Substitutions in a nanobody against a molybdopterin synthase sulfur carrier subunit

The starting design is a nanobody that sits across the strands, a helix and the C-terminal tail of its target, the molybdopterin synthase sulfur carrier subunit from Actinomycetes.

Target sequence: MEPVRVRLFAAAREAAGTSETTAEVATLGDLLDDLMRRYEDLGPVLTRCSVLLDGTRTTDRATVIPAGGTVDVLPPFAGG

Starting nanobody: QVQLVESGGGSVQAGGSLRLSCAASGRTSSIELMAWFRQAPGKERENVAVILLDTGGTYYAESVKGRFTISRDNAKNTVYLQMNSLKPEDTAVYYCAAYTEDSTSTSDWDYFGYWGQGTQVTVSS

This is the structural model for those sequences.
Amino acid sequence: MEPVRVRLFAAAREAAGTSETTAEVATLGDLLDDLMRRYEDLGPVLTRCSVLLDGTRTTDRATVIPAGGTVDVLPPFAGG
Amino acid sequence: QVQLVESGGGSVQAGGSLRLSCAASGRTSSIELMAWFRQAPGKERENVAVILLDTGGTYYAESVKGRFTISRDNAKNTVYLQMNSLKPEDTAVYYCAAYTEDSTSTSDWDYFGYWGQGTQVTVSS
């Protein structure tokens, strides 16, 4: 199974210490659990993030991530 | 390193439409995200929309979802904000912003390292 590519931006990038990673997961919920397990400081940040699956905002933990899909993790961007 | 110039602001009656443009120049290949923010008088600046330049993925504030569309023209290094069904509450100065790999900041609010001058949008009832 081709791994999911995860890209991390802003506060999520800083919390994880990397701009991208990969995961072998089938669902959004499993992805989020995997990221929190691997990156201790990412958990608090993830609760505030929007997640885009191949460019589409996705919130349902049961959502299936296609093999080789791309997930973008976007923290809220406060301008001031 | 990166310069952003907004255009397209103006005055419109409620229910009307406007399209904002933001032309980027300089080291545009370093830009990962572009965004629109707005600031109404007496209020804090708020994010309106974000676009990922390589995939076209988008994110919208709930207050504009379904009415505003952010889009891009990578050949022109330009992003747009199509604003439909405008309300008096949308009255604000709208700012274009860019997030680059150099946009690391120690401030909780300053993830976007480059900003345009702002363009006024006024929606009258």

Residues are numbered sequentially along each chain, not by an antibody scheme. Every structure here is computed, as is every verdict on binding; nothing is measured.

In CDR1, the binder's Leu33 rests on the target's Phe9, Leu74 and Phe77, while Glu32 forms a salt bridge with Arg13. In CDR2, the binder's Leu52 covers Phe9, Asp72 and Leu74, its Asp54 pairs with Arg7, and its Tyr59 lies against Ser50 and Arg57. From CDR3, Tyr99 and Tyr111 meet the target's Ala10 and the adjoining helix. The binder's Phe37, Val50 and Phe112 gather around Phe77 in the tail. Each trial alters the best design so far, called the template.

1. Problem: What does G57H/T58N in CDR2 do? Solution: Predicted binding is about the same. The binder's Gly57 and Thr58 only graze the target's Leu52 and Gly55. His57 reaches far enough to lie against the target's Asp54 and Gly55, while Asn58 stays peripheral. The binder's Tyr59 gains some packing, but contacts with the target's Phe77 and Gly79 are lost, so the changes may cancel. The template is unchanged.

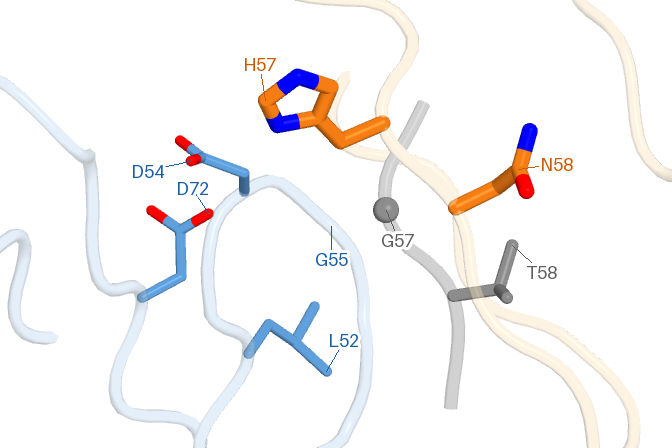
G57H/T58N near the target's Leu52, Asp54, Gly55 and Asp72, with old side chains in gray, new ones in orange and target residues in blue. Only one of the repeated predictions is pictured each time, with dashes for its possible hydrogen bonds; the text follows the consensus of the predictions, so the two can differ.

2. Problem: How does Y59E in CDR2 fare? Solution: It is predicted to improve binding. The tyrosine simply packs against the target's Ser50 and Arg57. Glutamate keeps that packing, touches Phe77, and adds a hydrogen bond to Ser50 and a salt bridge with Arg57. A flexible polar side chain seems to suit these neighbors better than an aromatic ring, even though some packing on the target's tail is lost elsewhere. This design becomes the template.

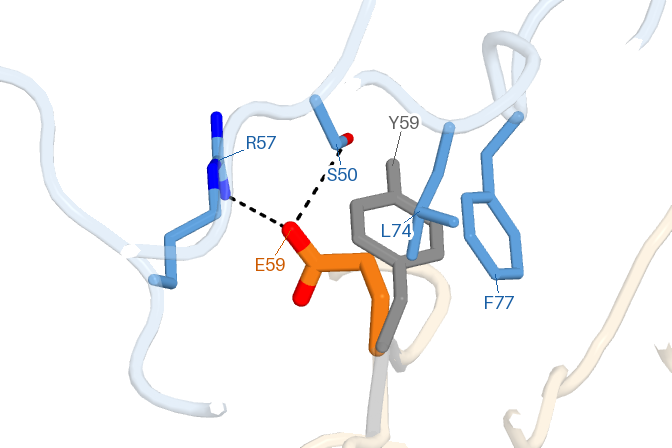
Y59E with the target's Ser50, Arg57, Leu74 and Phe77.

3. Problem: What follows from Y99L in CDR3? Solution: Predicted affinity hardly moves. The binder's Tyr99 lies against the target's Phe9, Ala10 and Arg13 and hydrogen-bonds to the backbone of Ala10. Leucine, shorter and without a hydroxyl, only brushes Ala10 and Pro75. The contacts do not explain why this costs so little. The template keeps Tyr99.

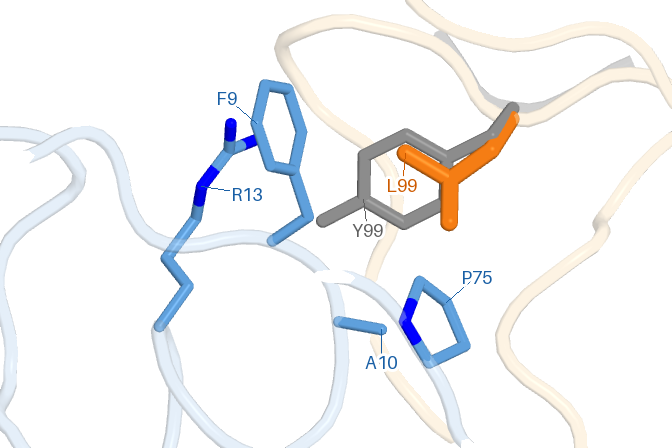
Y99L with the target's Phe9, Ala10, Arg13 and Pro75.

4. Problem: What is the effect of T104S in CDR3? Solution: Predicted binding is essentially unchanged. The binder's Thr104 just reaches the target's Glu14, and serine, a methyl group smaller, makes no lasting contact. There is apparently little to lose here, and the template stays as it is.

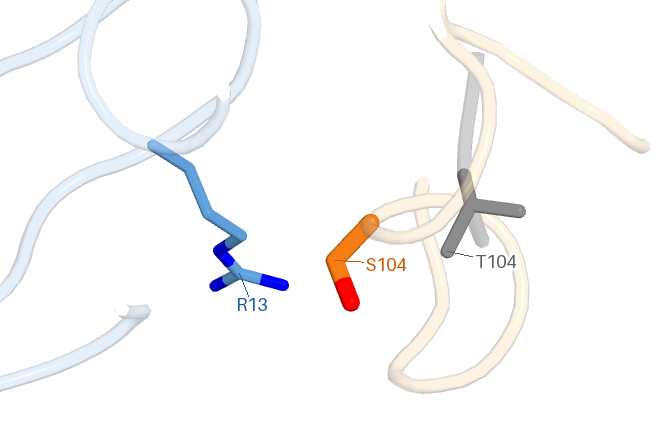
T104S near the target's Arg13, with the old binder superimposed on the new pose.

5. Problem: What happens with E32L/G57I, in CDR1 and CDR2? Solution: This design is predicted to bind more weakly. The binder's Glu32 packs against the target's Phe9 and pairs with Arg13, whereas uncharged leucine only skims Arg13. Ile57 settles against the target's Gly55, which the glycine hardly reached. Elsewhere, the binder's Ser103 gains a backbone hydrogen bond to Arg13, but Glu59 loses its hold on Ser50 and Tyr99 comes off Arg13. Either substitution, or both, could be responsible, and neither is kept.

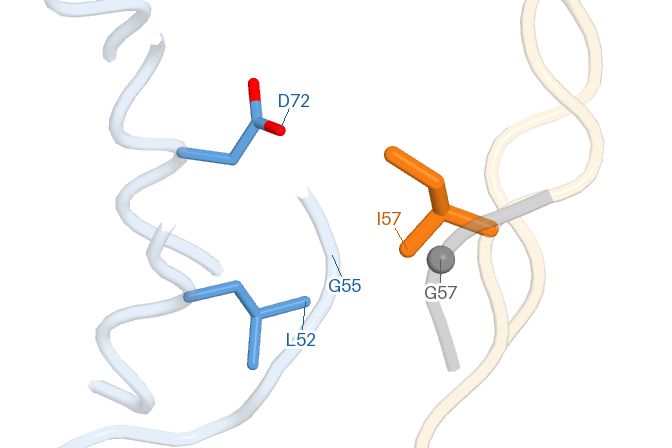
G57I with the target's Leu52, Gly55 and Asp72.

6. Problem: What comes of L52I/T55I in CDR2? Solution: Predicted affinity increases. Like the leucine before it, the binder's Ile52 covers the target's Asp72 and Leu74, though in this model it leaves Phe9. The binder's Thr55 only grazes Arg7, while Ile55 also brushes the target's Asp54, Gly55 and Asp72. Branched nonpolar side chains may fit this edge of the strands more snugly, but the contact changes are small and cannot assign the credit. Both substitutions enter the template.

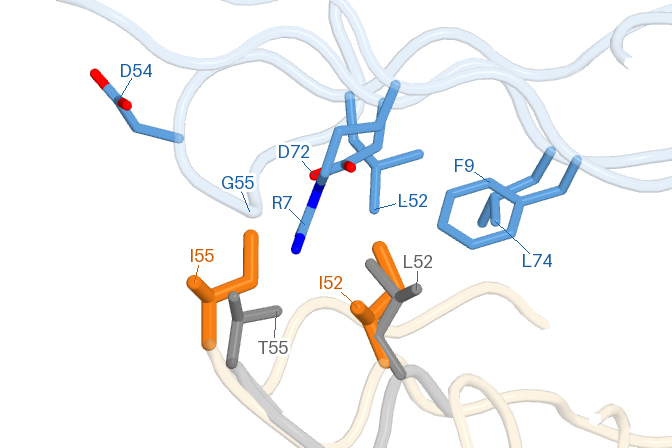
L52I/T55I with the target's Arg7, Phe9, Leu52, Asp54, Gly55, Asp72 and Leu74.

7. Problem: How does E32Q in CDR1 compare with the template? Solution: The two are predicted to bind about equally well. Glutamine has the shape of glutamate without its charge, so it still rests on the target's Phe9 but forms no salt bridge with Arg13. The binder's Tyr99 also loses its packing on Arg13. The charge at position 32 therefore appears dispensable, although the template retains Glu32.

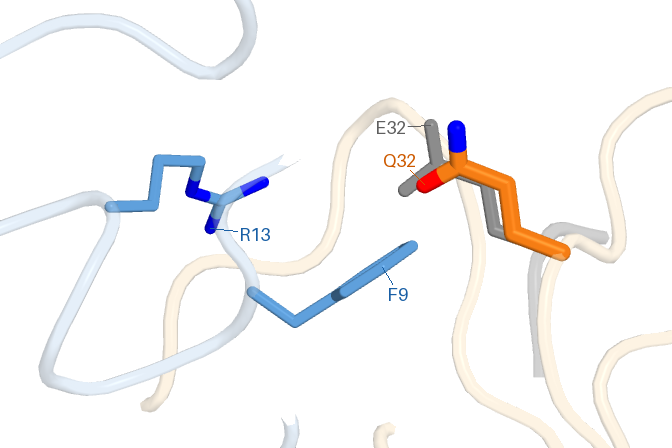
E32Q with the target's Phe9 and Arg13.

8. Problem: What does D54A in CDR2 do? Solution: It is predicted to impair binding. The binder's Asp54 forms a salt bridge with Arg7 on a strand of the target. Alanine, short and neutral, keeps no regular contact with the target. The missing charge pair is the likely cause, and Asp54 stays.

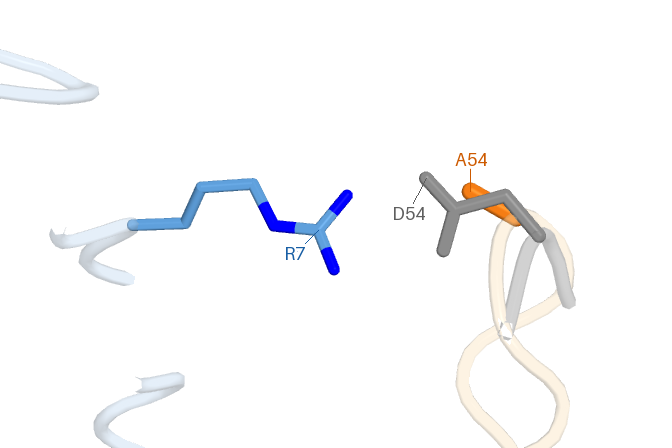
D54A with the target's Arg7.

9. Problem: What is the result of I52H/I55L in CDR2? Solution: Predicted binding is far weaker. In the template, the binder's Ile52 sits on the target's Asp72 and Leu74, with Ile55 lightly touching the residues nearby. The variant cannot be placed on the target with confidence, so its contacts are unknown. A polar histidine ring may fit poorly where leucine and isoleucine both serve, but the change at position 55 could also contribute. Both isoleucines remain.

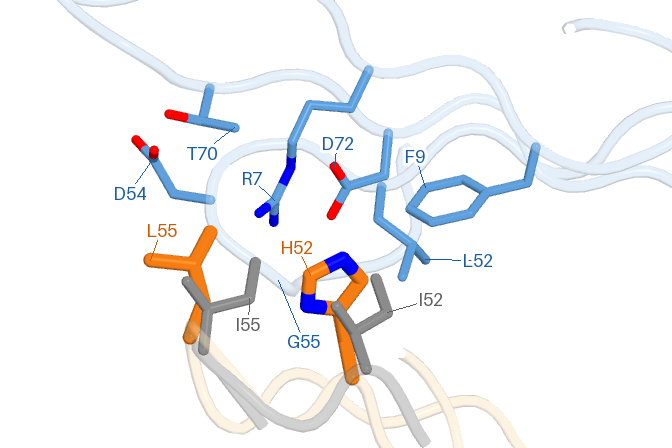
I52H/I55L with the target's Arg7, Phe9, Leu52, Asp54, Gly55, Thr70 and Asp72.

10. Problem: How does E101M in CDR3 turn out? Solution: Predicted affinity decreases. Glutamate and methionine alike make only glancing contact with the target's Arg13, so the contacts offer no explanation. A negative charge near that arginine might help at a distance, or the glutamate might support the shape of the loop. The template keeps Glu101.

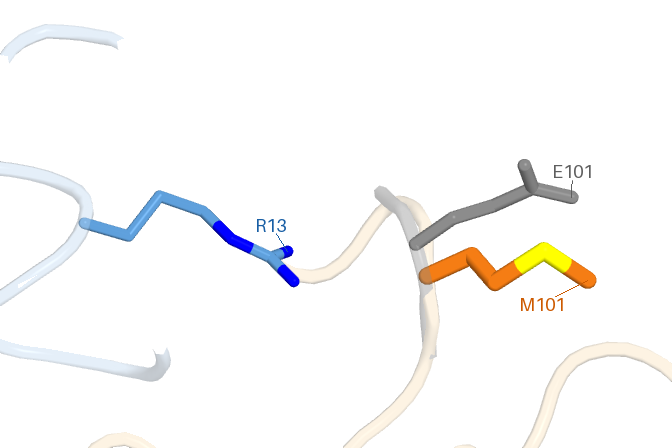
E101M with the target's Arg13.

11. Problem: What follows from D54G in CDR2? Solution: The substitution is predicted to weaken binding. Glycine has no side chain to offer the target's Arg7, and the salt bridge disappears. Alanine gives the same outcome, which points to the lost carboxylate more than to glycine's flexibility. The binder's Asp54 is again retained.

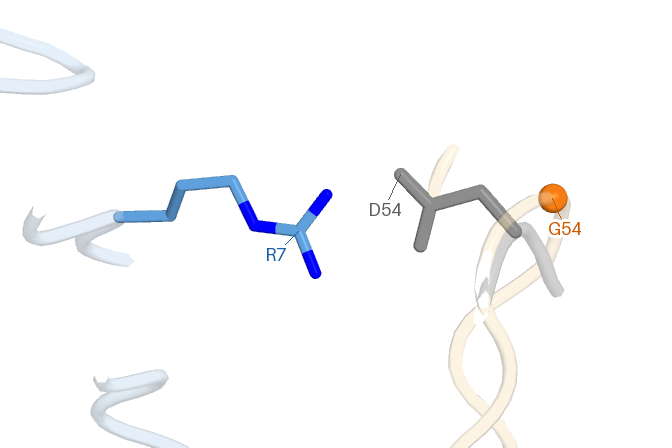
D54G with the target's Arg7.

12. Problem: What is the effect of E59Q in CDR2? Solution: Predicted binding is stronger. The binder's Gln59 keeps the hydrogen bond to the target's Ser50 but gives up the salt bridge with Arg57 and the packing on Ser50, Arg57 and Phe77. Instead it lies against Leu74 and hydrogen-bonds to the backbone of Pro75, plausibly because an amide can donate a hydrogen bond where a carboxylate cannot. The binder's Phe37 and Arg45 also regain the target's Gly79, and Ile55 packs against the target's Asp54. Taken together, tyrosine, glutamate and glutamine suggest that hydrogen bonding matters more here than charge. Gln59 joins the template.

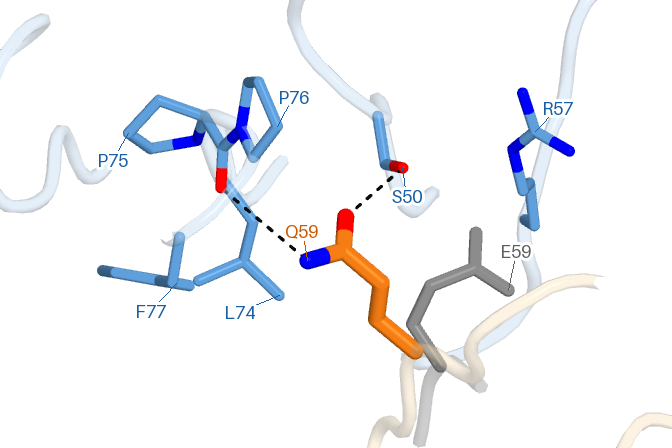
E59Q with the target's Ser50, Arg57, Leu74, Pro75, Pro76 and Phe77.

13. Problem: What does E32Q in CDR1 do in the present template? Solution: Once more, predicted binding is about the same. The salt bridge with the target's Arg13 gives way to packing on Phe9. The binder's Tyr99 slips off Arg13, while Ser103 gains a backbone hydrogen bond to it. This repeat supports the view that the position needs no charge, and the template is left alone.

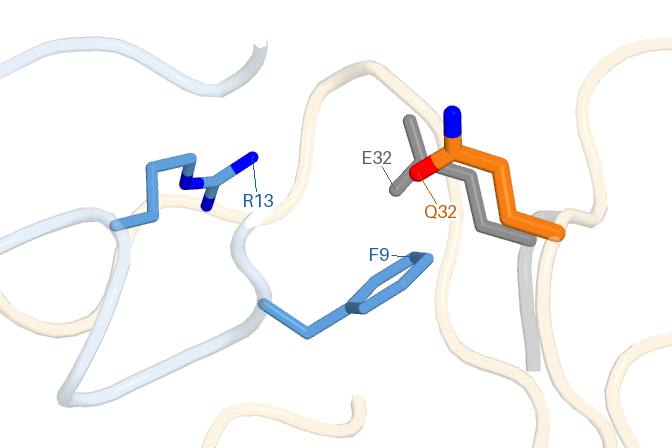
E32Q with the target's Phe9 and Arg13.

14. Problem: How does Y111D in CDR3 fare? Solution: This design is predicted to bind much more weakly. The binder's Tyr111 covers the target's Ala10, Ala11 and Glu14 and hydrogen-bonds to Glu14. Aspartate holds no stable contact, probably because it is too short to cover the alanines and shares the charge of Glu14. The whole pose shifts: the binder's Phe37 and Arg45 leave Gly79, Gln59 trades Leu74 for the target's Leu52 and Phe77, and Trp109 meets Pro75. The template keeps Tyr111.

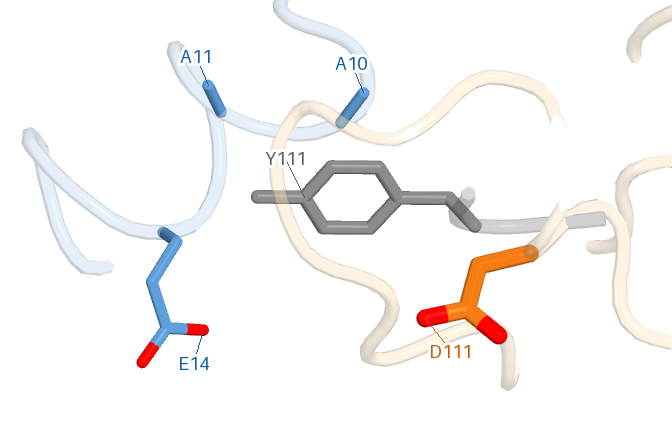
Y111D with the target's Ala10, Ala11 and Glu14.

15. Problem: What comes of T106S in CDR3? Solution: Predicted affinity holds level. Neither threonine nor serine has a lasting contact with the target, so this conservative change probably goes unfelt at the interface. It is not carried forward.

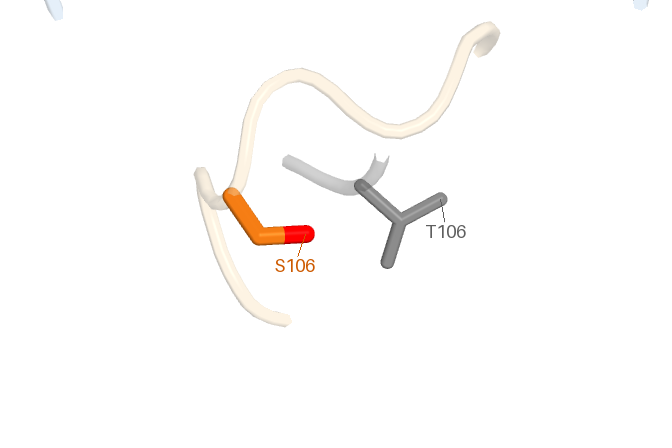
T106S, with the old binder superimposed on the new pose and no target residue close enough to draw.

16. Problem: What happens with W109D in CDR3? Solution: It is predicted to strengthen binding. The binder's Trp109 only grazes the target's Gly79 and Gly80, and Asp109 just brushes Gly80. The larger changes are in the binder's framework: Phe37 packs against Gly80, Arg45 exchanges its packing on Gly79 for a hydrogen bond to that residue's backbone, and Asn47 forms a backbone-to-backbone hydrogen bond with Ala78. Removing the bulky ring may give the target's tail room to settle against the framework. This design becomes the template.

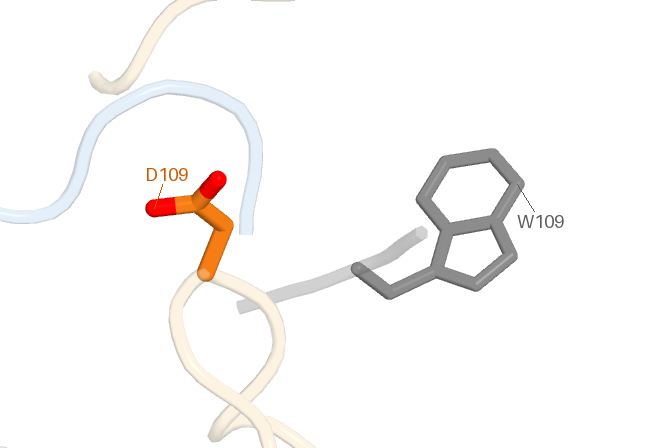
W109D, with the old binder superimposed on the new pose and no target residue close enough to draw.

The best design overall carries L52I/T55I/Y59Q/W109D. It is predicted to bind far more tightly than the starting nanobody, and its interface is modelled with confidence.

Final nanobody: QVQLVESGGGSVQAGGSLRLSCAASGRTSSIELMAWFRQAPGKERENVAVIILDIGGTQYAESVKGRFTISRDNAKNTVYLQMNSLKPEDTAVYYCAAYTEDSTSTSDDDYFGYWGQGTQVTVSS

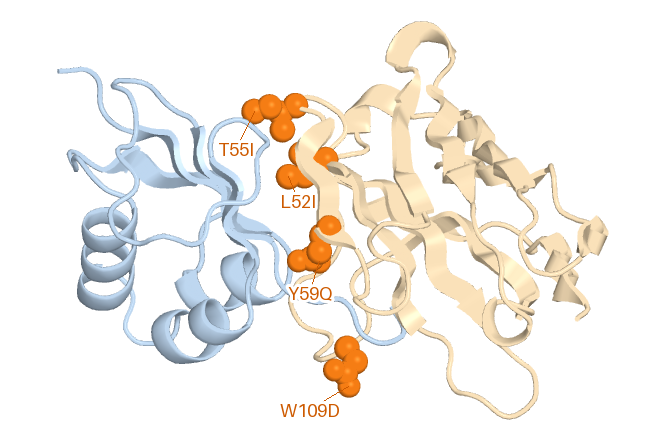
The whole final complex, with the target in pale blue, the binder in pale orange and the side chains that differ from the start as orange spheres.

On the target's strands, the predictions favor nonpolar cover for Phe9 and Leu74, supplied by the binder's Leu33 and Ile52, with Ile55 alongside. They favor an acidic residue at binder position 54 to pair with Arg7, and a neutral amide at 59 to hydrogen-bond with Ser50 and the backbone of Pro75. At the helix, they favor tyrosine at binder position 111, covering Ala10 and Ala11 and bonding to Glu14, and glutamate over methionine at 101.

In the modelled complex, the target's tail carries much of the remaining interface. Phe77 sits among nonpolar side chains, including the binder's Phe37, Val50 and Phe112. The stretch from Ala78 to Gly80 makes backbone hydrogen bonds with the binder's Arg45, Asn47, Tyr111 and Phe112, and the predictions prefer a small aspartate to tryptophan at nearby position 109.

The predictions tolerate glutamine at binder position 32, leucine at 99, serine at 104 or 106, and G57H/T58N, without gain. They argue against removing the charge at 54 and against the pair E32L/G57I, and most strongly against I52H/I55L and aspartate in place of Tyr111.